# A nanobody against an archaeal UPF0147 protein

The target was a UPF0147 family protein, or possibly one domain of it, from a Candidatus Woesearchaeota archaeon. The site was a largely helical surface with nonpolar side chains set among polar and charged ones.

Target sequence: MIAKLQENINEILKALASLKEDESVPKNIRAKIEEIIVILNEDSDISGKVGKSLHTLDEVSEDLNIQPFIRTQIWNITSMLEKLNH

Starting nanobody (VHH): DVQLVESGGGLVQPGGSLRLSCAASGRSISNYVMGWFRQAPGKEREFVVAILLTVIKNDAVSLEGRFTISRDNAKNTVYLQINSLRPEDTAVYYCASSEDVNIERAKSPDYYDYWGQGTLVTVSS

This is the structural model for those sequences.
């Protein structure tokens, strides 16, 4: 159970890292991605991390400049995060 | 390729302070986990501290907050500030870099993909 949780978190972190390093992603969106990487690496409870991360992703989704491919990746990451609560 | 070069080691007296540097080339350090390890004679390589973005992972209990990691992204350099030096801090200090962004794995030497050659710190009266 805990080993699977850590594997799932690592998968989410790899997806976030890919977005962070993609130069076609606007700088303001990359900064939000960095915030989520930080949140998921903090020494705190998983429920709090997921909640904060989902909130930050919602802020990205409200950005009118978001390109379609970024929106698709945000949706995928959101789905992965929501599964951590189950 | 990523190359890491440590510097700043030397002979210091107990109670002194020292700042080690790790100059990186080939990649930006701001995107990766950067860590410091040390190896005393006859011992295994020991984790000291790591940094990813604003997150710091350290062995705070055994090191009593005497070791502080920082970085200068413009110089692509990571630092280790060592305060209140003790004879047991005598070791070769190594800088390491991982291509991953999961700092929970940073205590394991196997997590790191690149290593410097080390810099010797000797603490003696």
């Amino acid at each position: 159970m805990i080993a699977k949780l850590q594997e799932n978190i690592n998968e989410i972190l790899k997806a976030l890292a890919s977005l962070k390093e993609d130069e076609s992603v606007p700088k303001n969106i990359r900064a939000k991605i960095e915030e989520i990487i930080v949140i998921l690496n903090e020494d705190s409870d998983i429920s709090g991390k997921v909640g904060k991360s989902l909130h930050t992703l919602d802020e990205v989704s409200e950005d009118l400049n978001i390109q379609p491919f970024i929106r698709t990746q945000i949706w995928n990451i959101t789905s992965m995060l929501e599964k951590l609560n189950h | 390729d990523v190359q890491l070069v440590e510097s700043g080691g030397g002979l210091v007296q107990p109670g002194g302070s020292l700042r080690l540097s790790c100059a990186a080339s080939g990649r930006s350090i701001s995107n990766y986990v950067m860590g410091w390890f040390r190896q005393a004679p006859g011992k295994e390589r020991e984790f000291v501290v790591a940094i990813l973005l604003t997150v710091i992972k350290n062995d705070a209990v055994s090191l009593e907050g005497r070791f502080t990691i920082s970085r200068d992204n413009a110089k692509n350099t990571v630092y280790l500030q060592i305060n209140s030096l003790r004879p047991e801090d005598t070791a070769v200090y190594y800088c390491a870099s991982s291509e991953d962004v999961n700092i929970e794995r940073a205590k394991s030497p196997d997590y790191y993909d690149y290593w410097g050659q080390g810099t010797l710190v000797t603490v003696s009266s």

Residues are numbered sequentially along each chain, not by an antibody scheme. All structures and outcomes were computed, and none was tested experimentally.

Initially, the nanobody's CDR1 reached target K20, CDR2 covered target E34, I37, V38 and N41, and CDR3 met target N10, L13, A17 and N41. Each variant was made from, and compared with, the parent sequence, meaning the best design up to that point.

## The nonpolar contacts of CDR2 and CDR3

The first variant was V55T/V101I. In CDR2, V55 had rested against target V38 and N41; in CDR3, V101 had touched target L13 and A17 and made a backbone hydrogen bond to N41. The variant may well bind far less tightly than the parent sequence, according to the prediction. No reliable binding arrangement emerged, so either the added hydroxyl or the added bulk could have been responsible.

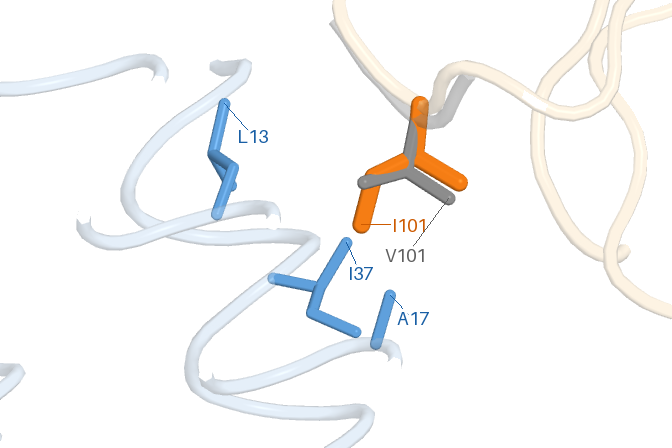
V101I laid onto the parent's pose near target L13, A17 and I37, with the old side chain gray, the new one orange and target residues blue. Each close-up shows one of several predicted models, with close polar atoms joined by dashes; a bond that most other predictions lack is treated as absent in the text.

L53I/D100I changed a CDR2 leucine lying against target E34, I37 and V38, and a CDR3 aspartate that grazed target N10 and K14. It made for a much worse predicted binder, with no dependable placement on the target. Isoleucine branches closer to the backbone than leucine and lacks aspartate's polarity, so either position may have objected.

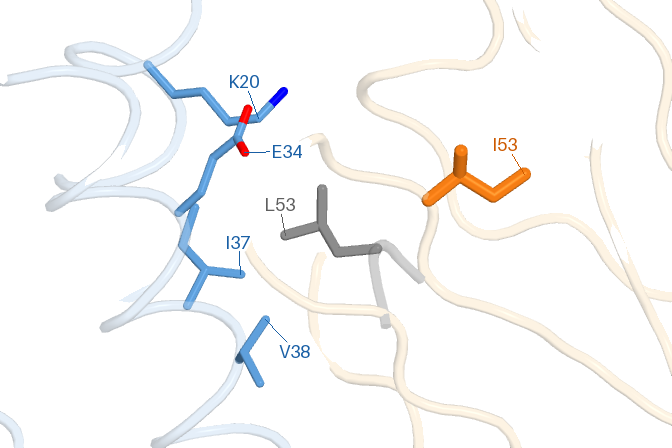
L53I laid onto the parent's pose beside target K20, E34, I37 and V38.

In N102Y/D113E, both in CDR3, N102 had hydrogen-bonded to target N10 and touched L13, while D113 had no lasting contact. Predicted affinity was raised, and this became the parent sequence. Y102 spread across target Q6, I9, N10 and L13; binder L52 also met target N41, and binder R105 met target N10. E113 stayed clear of the target, so the ring's broad coverage was the likelier cause, though it was not tested alone.

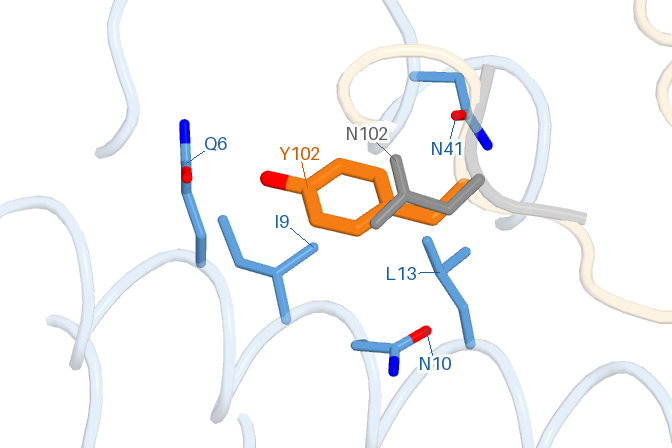
N102Y with target Q6, I9, N10, L13 and N41.

S28T/V101P paired a CDR1 serine that made no steady contact with the valine over target L13 and A17. Its predicted effect was to weaken binding. P101 kept the valine's contacts and binder D100 gained a salt bridge to target K14, among other shifts, but Y102 withdrew from target Q6 and I9, and R105 from N10. That retreat may explain the loss, without showing which mutation caused it.

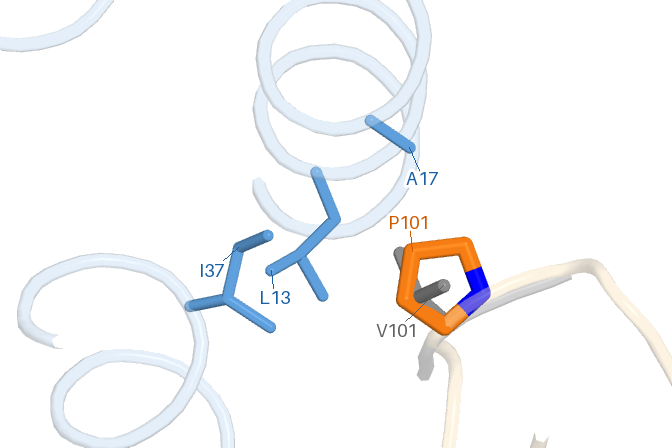
V101P with target L13, A17 and I37.

## CDR3 along the helix bearing target N10

Y102L/R105T replaced the tyrosine spanning target Q6 to L13 and the arginine against target N10. The pair may well bind much less tightly, as modelled. L102 reached only target Q6 and L13, T105 made no steady contact, and binder V101 and L52 lost target A17 and N41, respectively. Binder D100 gained a hydrogen bond to target N10, but the loop as a whole appeared less well seated.

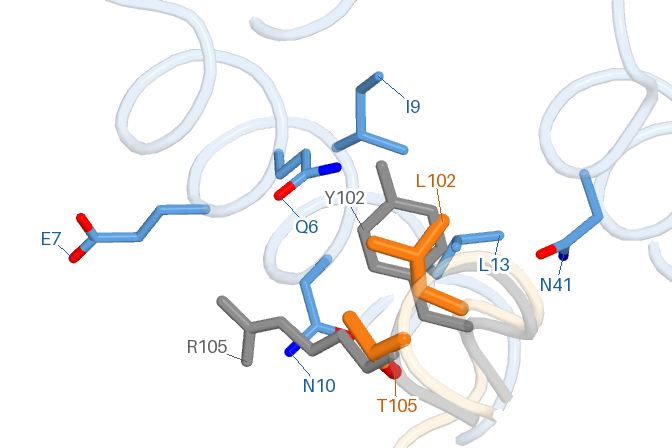
Y102L/R105T with target Q6, E7, I9, N10, L13 and N41.

S98R/Y102V altered the same tyrosine and a CDR3 serine with no regular target partner. It made for an essentially unchanged predicted binder, and the parent sequence was retained. V102 touched just target N10 and L13, and R98 found no partner. Binder E104 reached target Q6, while binder E99 approached the like-charged target E21. The contacts did not explain why losing the ring cost so little.

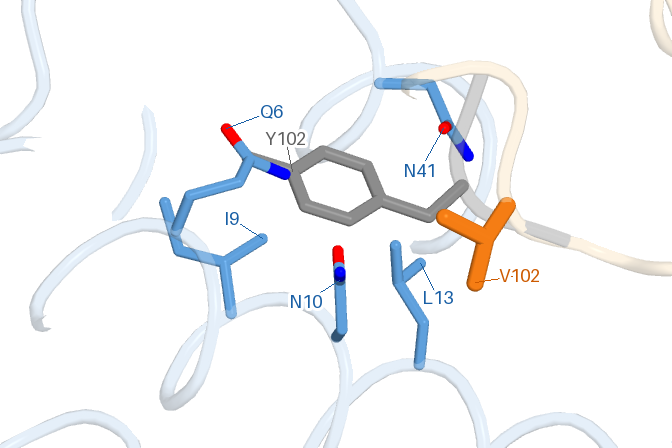
Y102V with target Q6, I9, N10, L13 and N41.

Next came L52R/Y102A, at the CDR2 leucine against target N41 and the tyrosine over target L13 and its neighbours. Predicted affinity was sharply lowered, and no convincing complex formed in the model. Alanine would cover little of the helix, and arginine would bring a long, charged chain into a close contact; either might have sufficed.

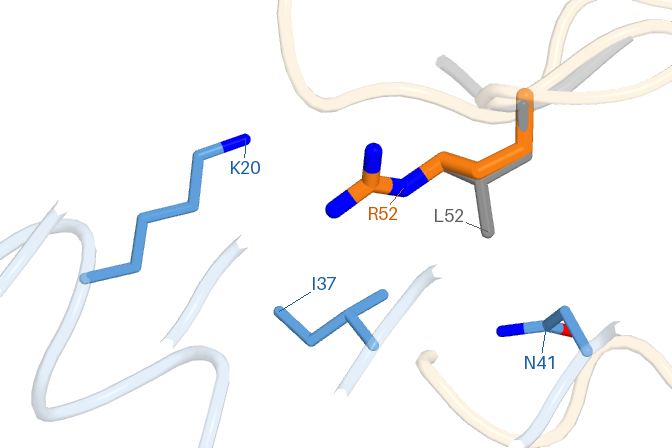
L52R laid onto the parent's pose near target K20, I37 and N41.

In D100A/I103Y, the aspartate had only brushed target K14, whereas I103 of CDR3 had lain against target N41 and hydrogen-bonded to it through the backbone. The computed effect was to weaken binding greatly, leaving the nanobody's position uncertain. A bulky ring might have displaced that backbone, or the loop might have needed a polar residue at 100.

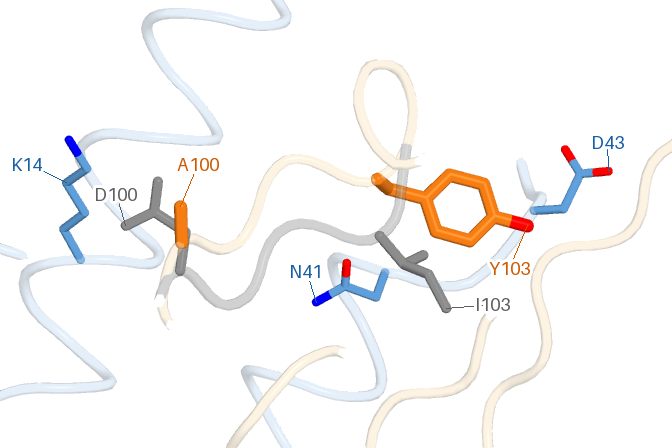
D100A/I103Y laid onto the parent's pose near target K14, N41 and D43.

V101L/Y102N changed both CDR3 residues that touched target L13. This variant may well bind about as tightly as the parent sequence, by prediction, and it was not carried forward. L101 shifted to target A17 and I37, keeping its backbone bond to N41, and N102 hydrogen-bonded to target Q6 while touching L13. In CDR1, R27 formed a salt bridge with target E21 and the S30 backbone bonded to target K20. These gains may have offset the missing ring.

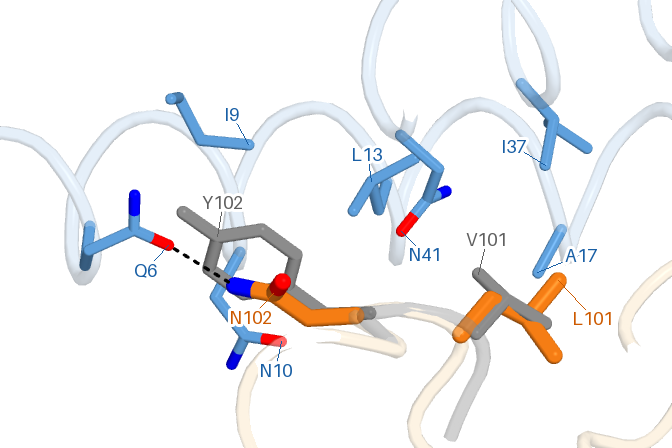
V101L/Y102N with target Q6, I9, N10, L13, A17, I37 and N41.

## The two flanks, around target I37 and L13

N31D/L53F involved the CDR1 asparagine bonded to target K20 and the leucine against target E34, I37 and V38. It made for a far worse predicted binder, for which no trustworthy pose was found. Aspartate could in principle pair with the lysine, but target E21 was nearby to repel it, and phenylalanine may have been too large for the leucine's place.

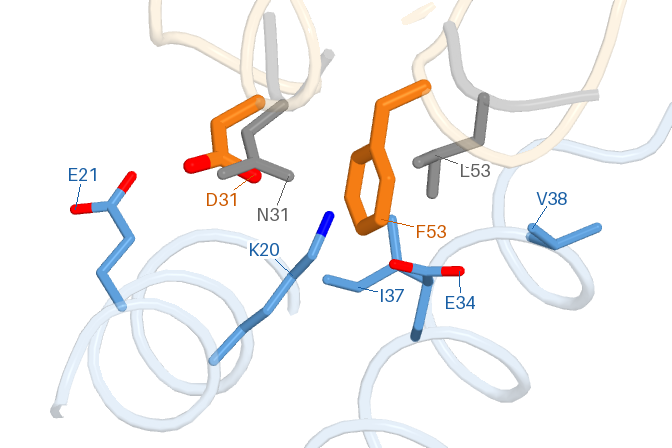
N31D/L53F laid onto the parent's pose near target K20, E21, E34, I37 and V38.

L53Y/Y102W enlarged both the leucine at target I37 and the tyrosine at target L13. Modelled affinity fell steeply, and the docking was too uncertain to assign contacts. Crowding on either flank was a plausible cause.

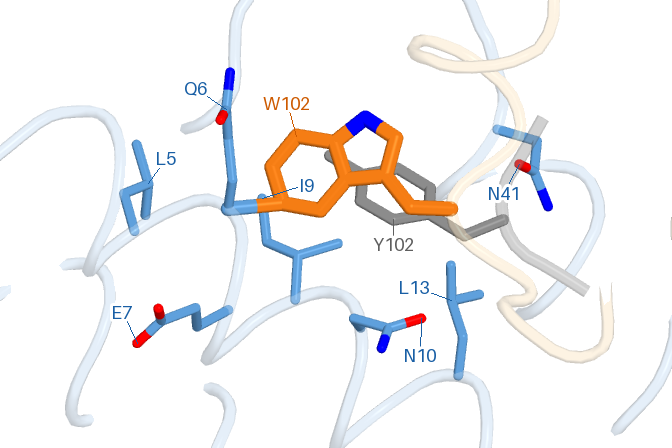
Y102W with target L5, Q6, E7, I9, N10, L13 and N41.

V101R/Y102F replaced the valine over target L13 and A17 and removed the hydroxyl from the adjacent ring, which reached target Q6. The mutations were predicted to weaken binding severely, and no credible arrangement remained. A charge facing nonpolar side chains seemed the greater disturbance, although a role for the hydroxyl could not be excluded.

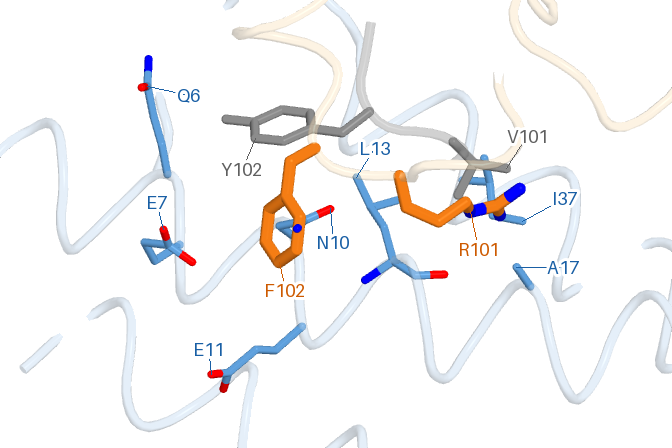
V101R/Y102F laid onto the parent's pose near target Q6, E7, N10, E11, L13, A17 and I37.

Y102L/R105G returned to the tyrosine and arginine that both touched target N10. On the prediction, this variant may well bind far less tightly than the parent sequence. L102 met only target N10 and L13, G105 had no steady contact, and binder L52 left target N41. Leucine at 102 was common to this variant and Y102L/R105T, but so was loss of the arginine. Reduced size alone was a poor explanation, since valine and asparagine had been tolerated at 102.

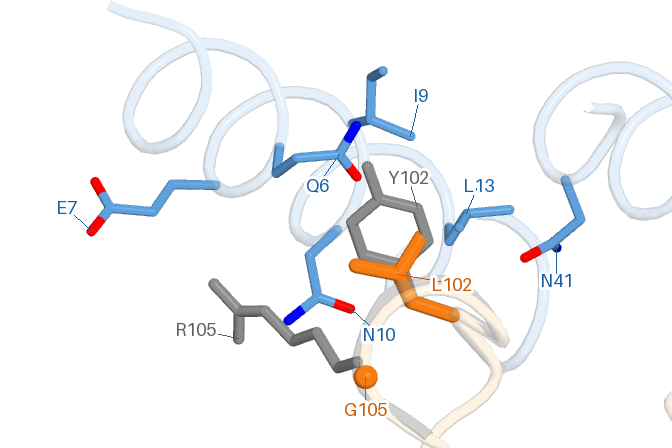
Y102L/R105G with target Q6, E7, I9, N10, L13 and N41.

L53E/Y102D put acids in place of the leucine against target E34, I37 and V38 and the tyrosine against target I9 and L13. The result was a much worse predicted binder with no well-defined pose. Burying carboxylates against nonpolar surface is costly, and target E34 may also have repelled E53.

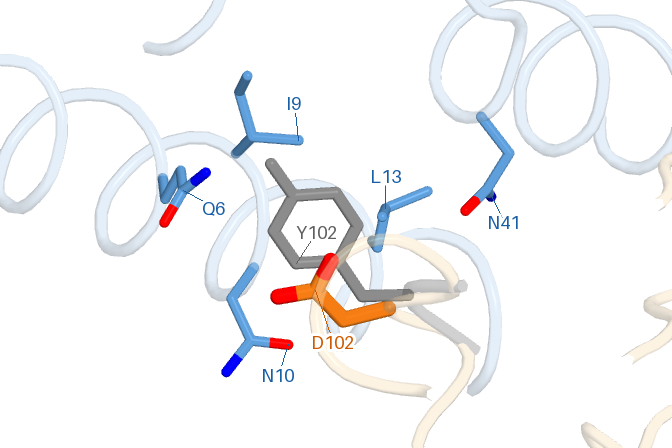
Y102D laid onto the parent's pose near target Q6, I9, N10, L13 and N41.

## The surroundings of target N41 and K14

In V55I/D100Y, the valine had touched target V38 and N41, and the aspartate had skimmed target K14. Predicted affinity was greatly lowered. I55 kept the valine's partners, Y100 lay against target N10 and K14, and binder N31 and Y32 reached target E21, while R105 lost target N10. The contacts offered no clear reason for so large a decline.

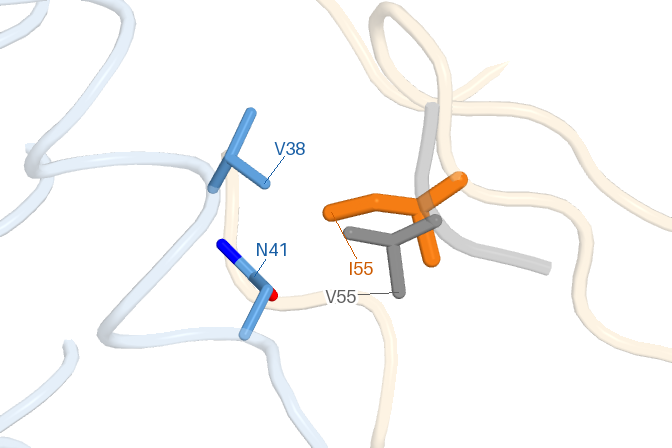
V55I with target V38 and N41.

L52I/V101P changed the leucine beside target N41 and the valine over target L13 and A17. The predicted effect was to strengthen binding, and the variant became the parent sequence. I52 still met target N41, while P101 added target K14 to the valine's contacts and kept the backbone bond. Binder D100 and R105 both hydrogen-bonded to target N10, and N31 pressed against target K20. Proline may have steadied the loop, but it had fared worse alongside S28T, so any benefit apparently depended on context.

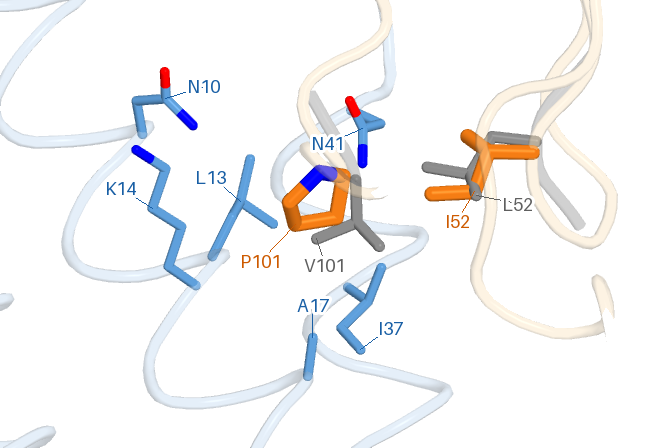
L52I/V101P with target N10, L13, K14, A17, I37 and N41.

D100N/R105G replaced both of the residues now hydrogen-bonded to target N10. Together, the mutations may well make the nanobody bind more tightly, as computed, and both were carried forward. N100 preserved its bond, while G105 made no steady contact. A neutral amide may be cheaper to strip of water than a carboxylate, or glycine may have eased the loop. The arginine was dispensable here, which cast more suspicion on leucine in the earlier Y102L variants.

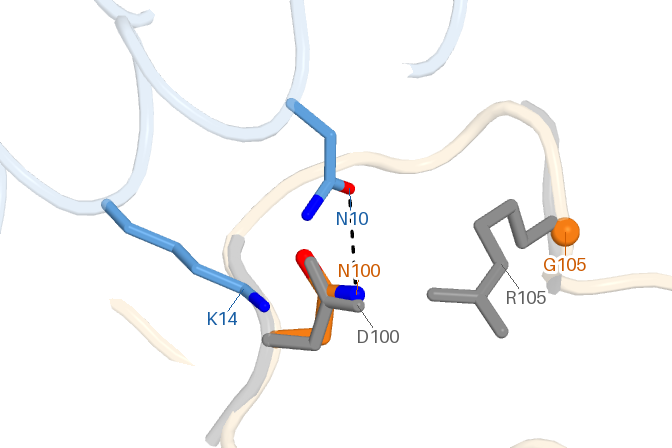
D100N/R105G with target N10 and K14.

S30R/I52T altered a CDR1 serine that just reached target K20 and the isoleucine against target N41. It made for a far worse predicted binder that could not be placed reliably. Arginine may have been repelled by the lysine, or the smaller, polar threonine may have supported CDR2 poorly.

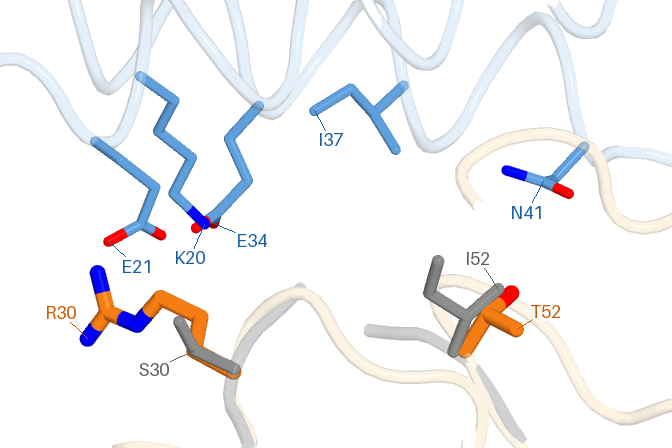
S30R/I52T laid onto the parent's pose near target K20, E21, E34, I37 and N41.

I52L/N100M restored leucine where isoleucine had met target N41 and replaced the asparagine bonded to target N10. Predicted affinity dropped markedly. L52 only grazed target N41, and M100 only grazed target K14, with the bond to N10 gone. Binder Y102 lost target Q6 and I9, and V55 lost target E42. Since leucine had served at 52 before, methionine was the likelier cause.

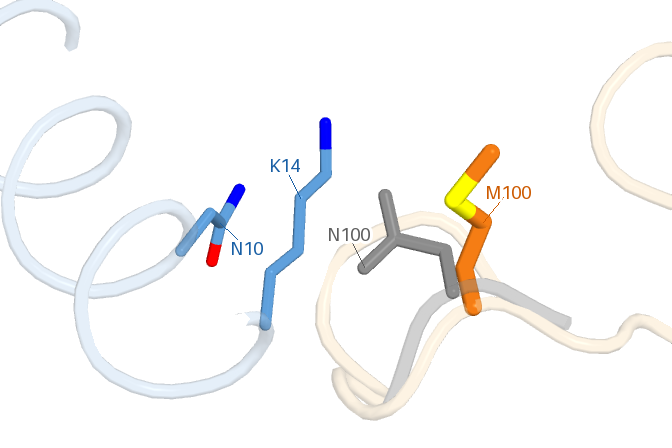
N100M with target N10 and K14.

## The assembled interface

The best design overall was the D100N/R105G variant, which carried L52I/D100N/V101P/N102Y/R105G/D113E relative to the start. It was predicted to bind far better than the starting nanobody, through a confidently modelled interface.

Final sequence: DVQLVESGGGLVQPGGSLRLSCAASGRSISNYVMGWFRQAPGKEREFVVAIILTVIKNDAVSLEGRFTISRDNAKNTVYLQINSLRPEDTAVYYCASSENPYIEGAKSPDYYEYWGQGTLVTVSS

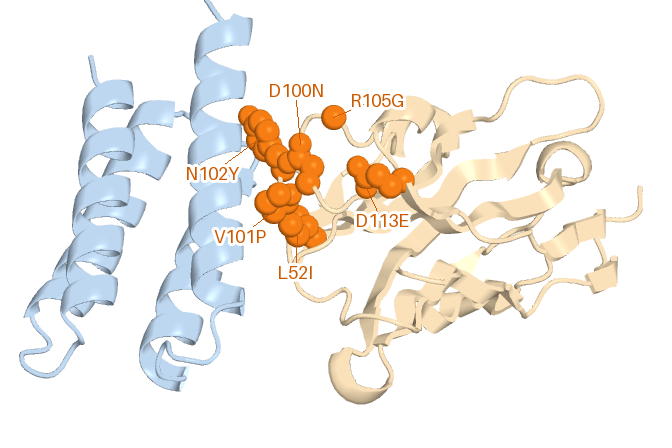
The whole final complex, with the target pale blue, the nanobody pale orange and side chains that differ from the start as orange spheres.

Because mutations came in pairs, the preferences at single positions remained inferences. In CDR3, the predictions favored a small hydrogen-bonding residue at 100, facing target N10; variants with alanine, isoleucine, methionine or tyrosine there all fared much worse. They favored a compact nonpolar residue at 101 over target L13 and A17, and tyrosine at 102 across target Q6, I9, N10 and L13, although valine and asparagine were tolerated. The backbones of binder residues 101 and 103 bonded to target N41, with isoleucine retained at 103.

In CDR2, the predictions favored isoleucine or leucine at 52 beside target N41, leucine at 53 against target E34, I37 and V38, and valine at 55. In CDR1, N31 supplied the hydrogen bond to target K20. They argued against charges at binder positions 52, 53, 101 and 102, aromatic rings at 53 and 103, and leucine at 102. Additional contacts did not reliably improve a design, and the favored ones combined closely fitted nonpolar side chains with hydrogen bonds to target N10, K20 and N41.